A tyrosine sits in a loop of dUTP diphosphatase from Bacteroidota, at a site that also offers two phenylalanines and several lysines. This enzyme is the target of a 64-residue minibinder. All structures and binding effects described here are computed, and none has been measured.

Target sequence: MCITIKIFNTSPNPLPNYGTKGSSGMDLRAYLKNNITIHSMERKIIKTGLFIEIPKGYEGQIRPRSGLALTHGVTVLNDPGTIDSDYRGEIKILLLNLSNHPFIIENGNRIAQIIFYKYEKIEWDPTN

Starting binder sequence: SSYSFEYDEEKESWYYRFVDGEDELVARQKDGKVVSAEYRTDENSPDYSKETQLKIAEFQIAGL

The predicted pose of the binder on its target:
């Protein structure tokens, strides 16, 4: 049984989906007015146009796409980028280019993935 | 990210401000309905219609 997450999509791009039955993540697409270049050793925030409401007890994790990492040296700087259940802002992706070549992003390009996790909340029991 | 809100006695409405990096959303809510919103982003972000900006504000306020 899967959880349901409310999503508001302000972009013309399709909603994220699981690519195969075995996929653990869904690809996230850039929502851009103009192409963006990420130069060597540069980091940039890329917006998705997506707003989501994650249920309490769950988190979203933004992770790199293996193809971008292998082929272009592009990763998510703050991997995994945690999205808390009370976050209502636009989903953003902080990309870093570790290659010696510029990387160009166009609207709709798949630039990261998102995975949803159930987690445990704890209370501390202090000791001496 | 941060947010603030306060009641505006003259306009009989709530004023909200959300800040998340370079993004800023200011919105006014009267009688439970968002009546104005402005979502400011960077130069690479698309231009949002007023309708979309109102919906963004409703989404963020509902999460408080």
């Amino acid at each position: 049984m899967c959880i349901t997450i409310k999503i508001f999509n302000t972009s013309p791009n399709p909603l994220p989906n699981y690519g195969t039955k075995g996929s653990s993540g869904m690809d996230l697409r850039a929502y851009l007015k103009n192409n963006i270049t990420i130069h060597s050793m540069e980091r940039k925030i890329i917006k998705t146009g997506l707003f989501i409401e994650i249920p309490k007890g769950y988190e979203g994790q933004i992770r790199p796409r293996s193809g971008l990492a292998l082929t272009h040296g592009v990763t998510v700087l703050n991997d995994p980028g945690t999205i808390d259940s009370d976050y209502r802002g636009e989903i953003k992706i902080l990309l870093l280019n570790l290659s010696n070549h510029p990387f160009i992003i166009e609207n709709g390009n798949r630039i990261a993935q998102i995975i949803f996790y159930k987690y445990e909340k704890i209370e501390w029991d202090p000791t001496n | 990210s941060s947010y603030s809100f306060e009641y505006d006695e003259e306009k009989e409405s709530w004023y909200y401000r959300f800040v998340d990096g370079e993004d800023e959303l200011v919105a006014r809510q009267k009688d439970g309905k968002v009546v104005s919103a402005e979502y400011r982003t960077d130069e690479n972000s698309p231009d949002y219609s007023k309708e979309t900006q109102l919906k963004i504000a409703e989404f963020q306020i509902a999460g408080l």

The binder's strands meet that tyrosine, Tyr87, along with target Lys47, Glu90 and Lys92. A binder loop runs past target Tyr31 and Lys33, and the helix lies across target Phe8 and Phe51. Each mutant is built on the reference, the best design so far, and compared with it.

The first mutant combines two loop replacements, Y48R and L64R. Binder Tyr48 rests against target Thr10 and Tyr31, while Leu64 has no lasting partner. Predicted affinity falls sharply, and the starting design remains the reference. The mutant cannot be placed on the target with confidence, so no contacts explain the loss, and neither replacement can be blamed alone.

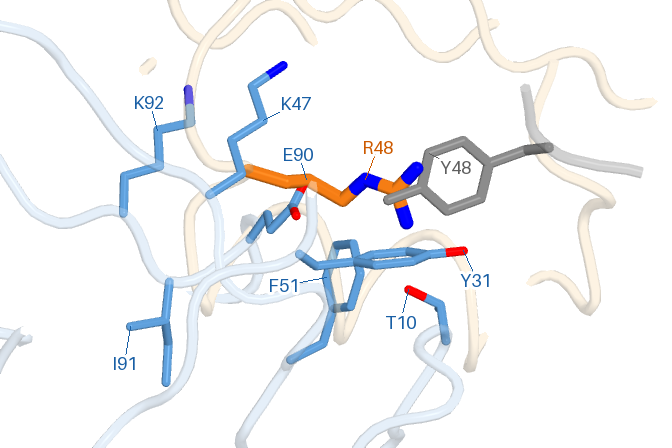
Y48R laid onto the starting pose near target Thr10, Tyr31 and Glu90, with the old side chain gray, the new one orange and target residues blue. The close-ups each come from a single predicted structure, whose polar contacts are dashed; the discussion ignores those that don't recur across predictions.

L64R by itself replaces the unengaged leucine at the binder's C terminus. This mutant outperforms the start in silico and becomes the reference. Arg64 hydrogen-bonds to the backbone of target Asp86 and lies against target Arg88, while binder Gln60 and Gly63 gain hydrogen bonds to that same arginine. These links appear to outweigh the nearness of two positive charges.

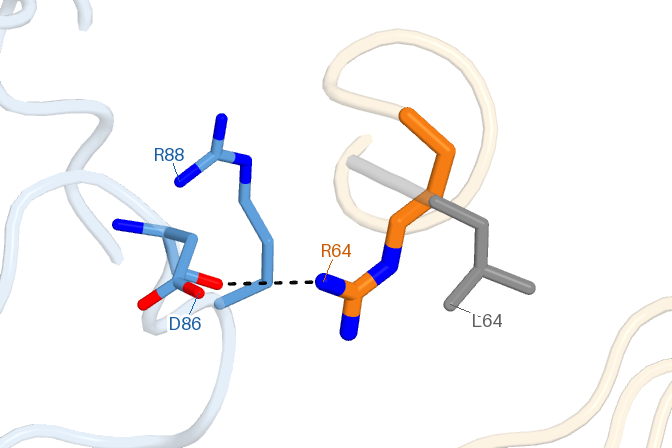
L64R beside target Asp86 and Arg88.

Y39F and E43D come together. Binder Tyr39, on strand 4, hydrogen-bonds to target Glu90, and loop residue Glu43 only grazes target Lys33. Predicted affinity is about level, and neither replacement is kept. Phe39 merely brushes target Lys47. The backbone of Asp43 bonds to target Lys33, but binder Asn44 loses its own backbone bond there, so gains and losses may cancel.

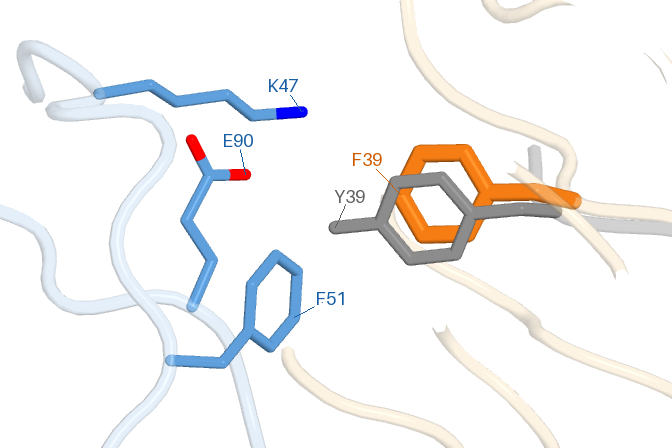
Y39F among target Lys47, Phe51 and Glu90.

D20S alters strand 2, where binder Asp20 leans on and hydrogen-bonds to target Tyr87, and holds target Lys92 through a salt bridge and a backbone hydrogen bond. The mutant underperforms by a wide margin in silico and is dropped. Ser20 still hydrogen-bonds to both partners but cannot form the salt bridge, and binder Gln60 and Arg64 lose bonds to the target backbone. Hydrogen bonding alone seems a poor substitute for the carboxylate.

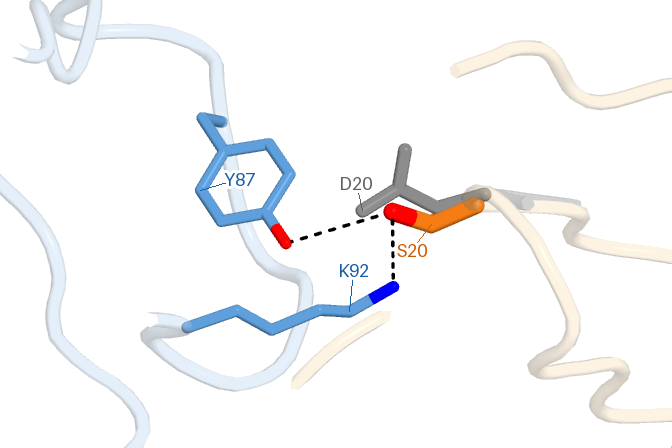
D20S with target Tyr87 and Lys92.

In the helix, Q60M replaces a glutamine that touches target Arg88 and bonds to its backbone. Predicted affinity rises, and Met60 joins the reference. The methionine gives up the hydrogen bond but reaches target Phe51 as well as Arg88. Binder Tyr39 also settles against Phe51, and binder Phe18 against target Tyr87. A flexible nonpolar chain probably suits this aromatic surface better than an amide does.

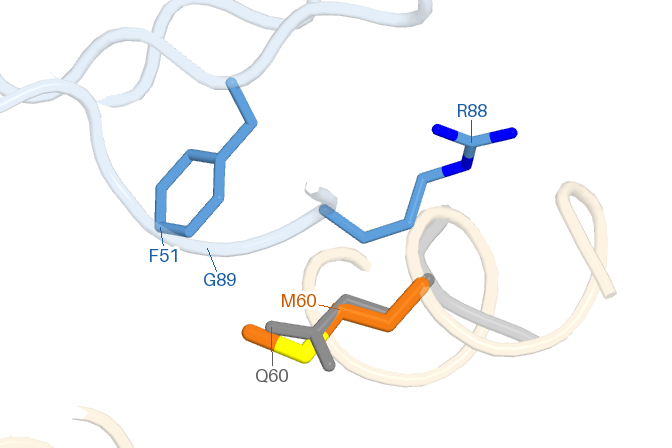
Q60M near target Phe51, Arg88 and Gly89.

F18W and D20P both fall on strand 2. Binder Phe18 contacts target Tyr87 and Gly89, and Asp20 engages target Tyr87 and Lys92. A large fall in predicted affinity rules the pair out. Trp18 finds no stable contact, and Pro20 retains only a backbone bond to Lys92. The missing carboxylate is a plausible cause, though the bulkier ring or proline's poor fit to a strand could contribute.

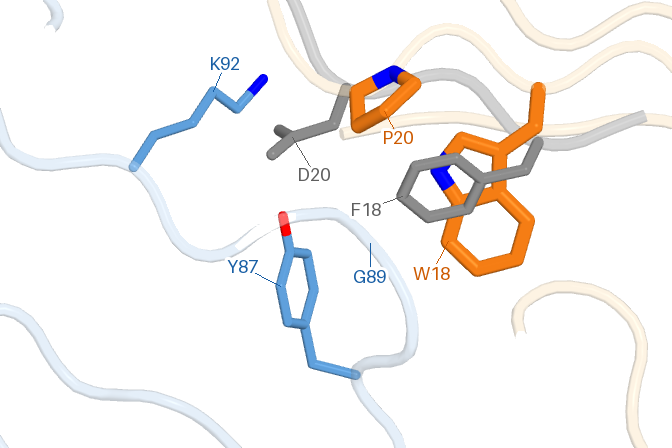
D20P and F18W facing target Tyr87, Gly89 and Lys92.

F59W enlarges a helix residue that sits against target Lys6, Phe8, Phe51 and Ile52. The mutant underperforms in silico, so Phe59 stays. Tryptophan keeps those partners and adds target Ile7, Glu53 and Arg88, yet binder Ser1 and Phe18 lose their hold on the target's Tyr87 loop. The larger ring may shift the binder at the expense of contacts elsewhere.

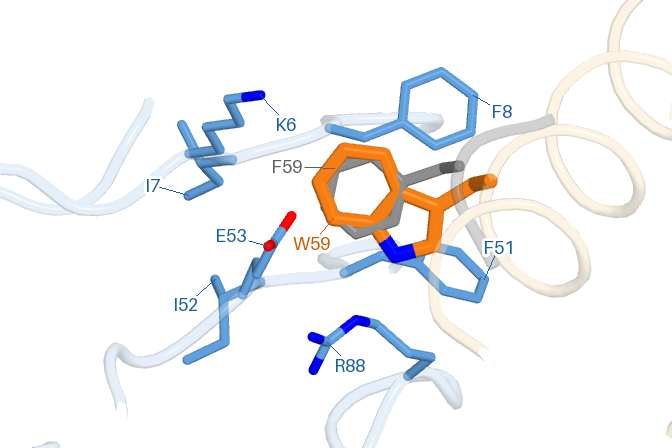
F59W amid target Lys6, Phe8, Phe51, Ile52 and Arg88.

D23Q is paired with S45L. Binder Asp23, on strand 3, forms salt bridges with target Lys47 and Lys92 while lying close to the like charge of Glu90. Binder loop residue Ser45 skims target Lys33 and Lys47. Predicted affinity falls steeply, and both are discarded. Gln23 contacts target Gly89 and Glu90, and Leu45 meets target Tyr31 and Lys47. Losing the salt bridges is the likelier cost, but the pairing leaves that unproven.

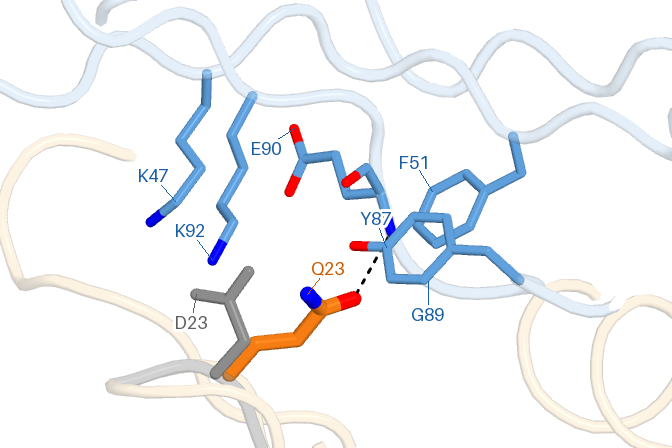
D23Q with target Lys47, Gly89, Glu90 and Lys92.

T41L and M60A replace a loop threonine that hydrogen-bonds to target Lys47 and the helix methionine that spans target Phe51 and Arg88. In silico the mutant underperforms heavily, leaving the reference unchanged. Leu41 hardly reaches Lys47, and Ala60 makes only faint contact with Arg88. Either the lost polar bond or the lost packing could be responsible.

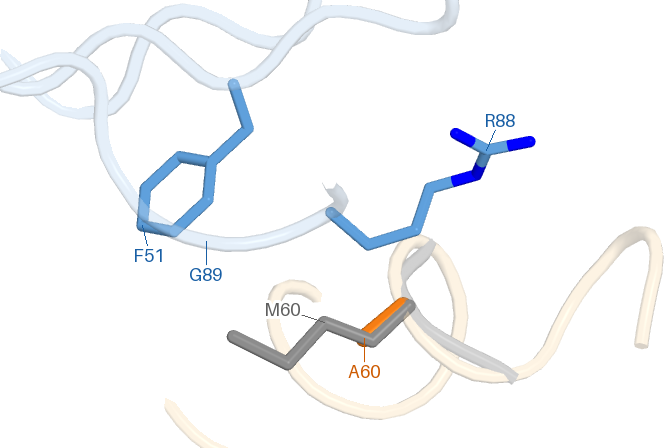
M60A beside target Phe51, Arg88 and Gly89.

Y48F removes the hydroxyl from binder Tyr48, which now hydrogen-bonds to target Thr10 and rests on Thr10 and Tyr31. Predicted affinity falls, and the replacement is not kept. Phe48 touches only Thr10, and binder Tyr39 parts from target Phe51 and Glu90. A polar tip probably helps to seat this loop.

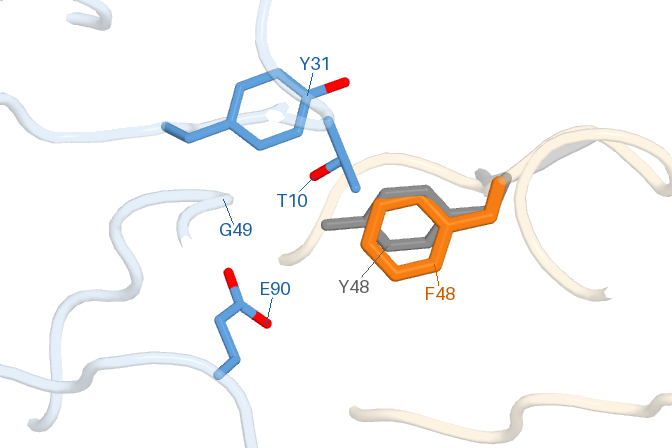
Y48F near target Thr10, Tyr31 and Glu90.

Q29V and G63N change a strand 3 glutamine with no regular target partner and a helix glycine whose backbone bonds to target Arg88. Predicted affinity is essentially unchanged, and the reference stands. Val29 remains out of contact, while Asn63 bonds to target Glu53 instead, apparently an even trade.

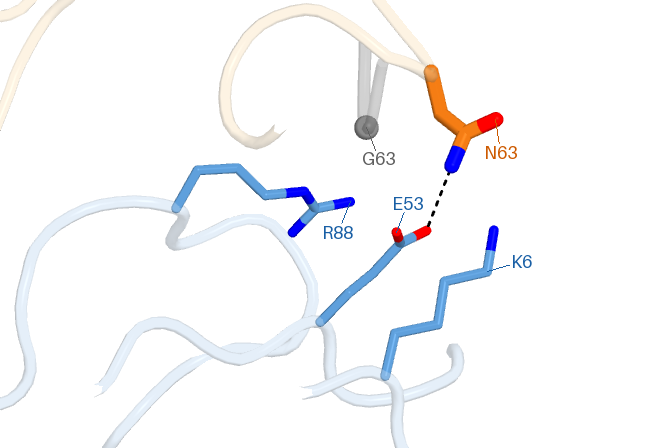
G63N with target Lys6, Glu53 and Arg88.

N44L and Y48R share a binder loop. Asn44 makes a backbone-to-backbone hydrogen bond with target Lys33 and touches target Ile36, while Tyr48 engages target Thr10 and Tyr31. The mutant outperforms the reference in silico, and both replacements are carried forward. Leu44 preserves the asparagine's contacts, offering Ile36 a nonpolar neighbor. Arg48 keeps the Thr10 bond and Tyr31 contact and adds a salt bridge to target Glu90, although binder Asp47 loses its bridge to Lys33. Either replacement may supply the gain. Y48R was also in the much poorer first mutant, which lacked Leu44 and Met60, so its value seems to depend on its surroundings.

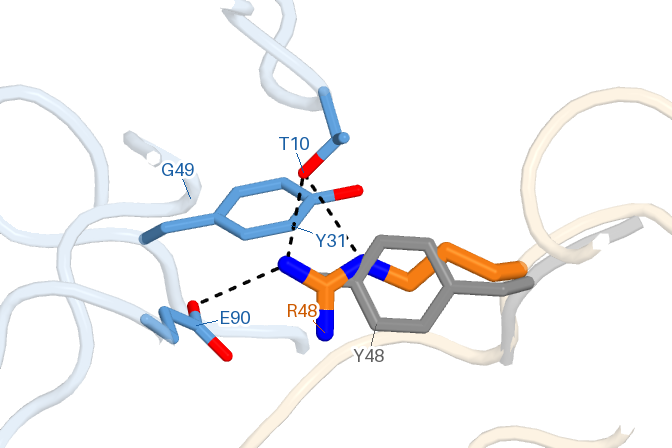
Y48R among target Thr10, Tyr31, Gly49 and Glu90.

At the binder's N terminus, S1M replaces a serine lying against target Tyr87. The result is a large fall in predicted affinity, and Ser1 is retained. Met1 still touches Tyr87, but binder Phe59 separates from target Lys6, and binder Met60 from target Phe51. The local contacts do not explain so large an effect.

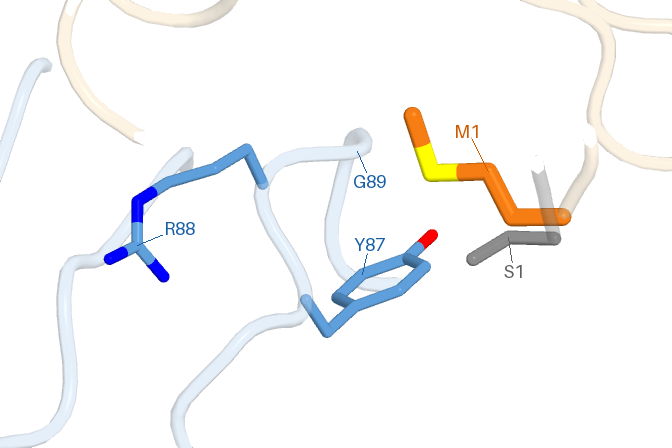
S1M next to target Tyr87, Arg88 and Gly89.

F59H puts a smaller, polar ring where binder Phe59 meets target Lys6, Phe8, Phe51 and Ile52. It underperforms in silico and is set aside. His59 keeps Phe51 and Ile52, bonds to the Ile52 backbone and reaches target Arg88, but no longer covers Lys6 or Phe8. Together with the tryptophan result, this suggests a patch matched to phenylalanine's size and nonpolar face.

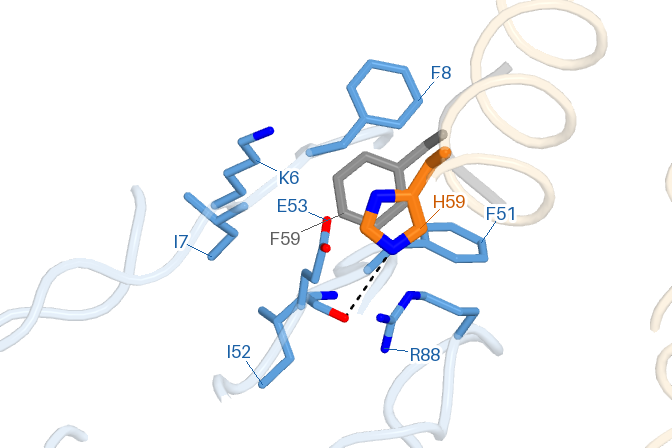
F59H with target Lys6, Phe8, Phe51, Ile52 and Arg88.

Y39E replaces the strand 4 tyrosine, which lies on target Phe51 and hydrogen-bonds to target Glu90. Predicted affinity falls far below that of the reference, which keeps Tyr39. Glu39 holds no persistent contact, and binder Met60 also loses Phe51. Since phenylalanine was tolerated here in an earlier pair, the likely trouble is losing the ring or placing an acid near Glu90, more than losing the hydroxyl.

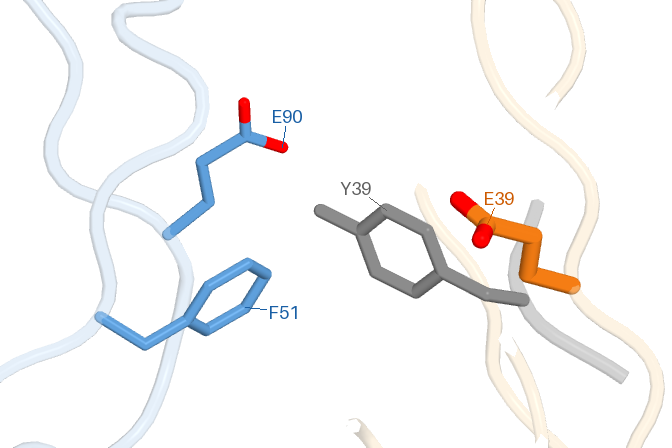
Y39E beside target Phe51 and Glu90.

D20A trims to a methyl group the binder side chain that links target Tyr87 and Lys92. The mutant underperforms greatly in silico and is not adopted. Ala20 still touches Tyr87 but makes no polar bonds, and binder Asp23 loses its salt bridge to target Lys47. As with serine and proline, the absent negative charge is the simplest explanation.

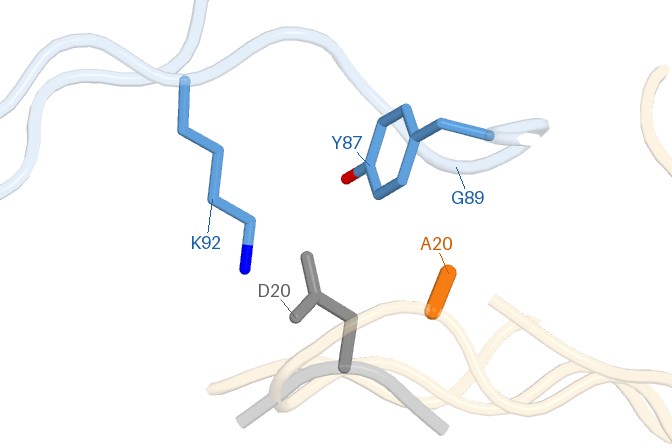
D20A facing target Tyr87, Gly89 and Lys92.

The best design overall carries N44L, Y48R, Q60M and L64R. It far outperforms the start in silico, and its interface is predicted with confidence.

Final binder sequence: SSYSFEYDEEKESWYYRFVDGEDELVARQKDGKVVSAEYRTDELSPDRSKETQLKIAEFMIAGR

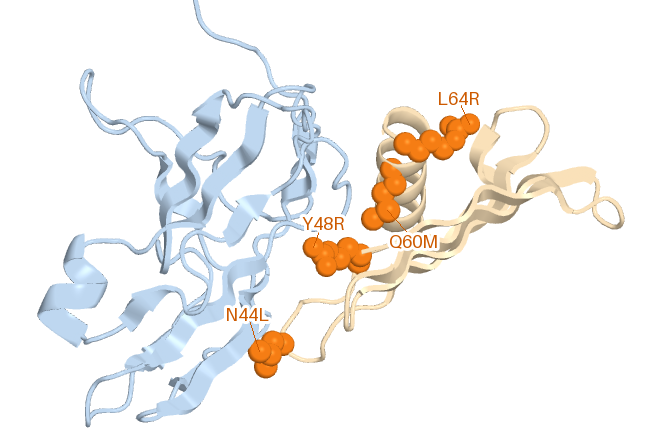
The final complex, with the target pale blue, the binder pale orange and side chains that differ from the start as orange spheres.

Against this target, the predictions favor acids facing the lysines: binder Asp20 at target Lys92 and Tyr87 most clearly, and probably Asp23 at target Lys47. They favor nonpolar cover for target Phe8 and Phe51, with phenylalanine at binder position 59, methionine at 60 and an aromatic ring at 39. Around that core, they favor an arginine at 64 that can reach the target's Asp86 to Arg88 loop, and a long side chain at 48 that hydrogen-bonds to target Thr10, with arginine doing well there alongside Leu44 and Met60.

The predictions disfavor neutralizing binder position 20, putting an acid at 39, using tryptophan or histidine at 59, stripping the polar tip from 48, and enlarging Ser1 to methionine. Extra contacts at one position are no guarantee of higher predicted affinity when others are lost across the interface.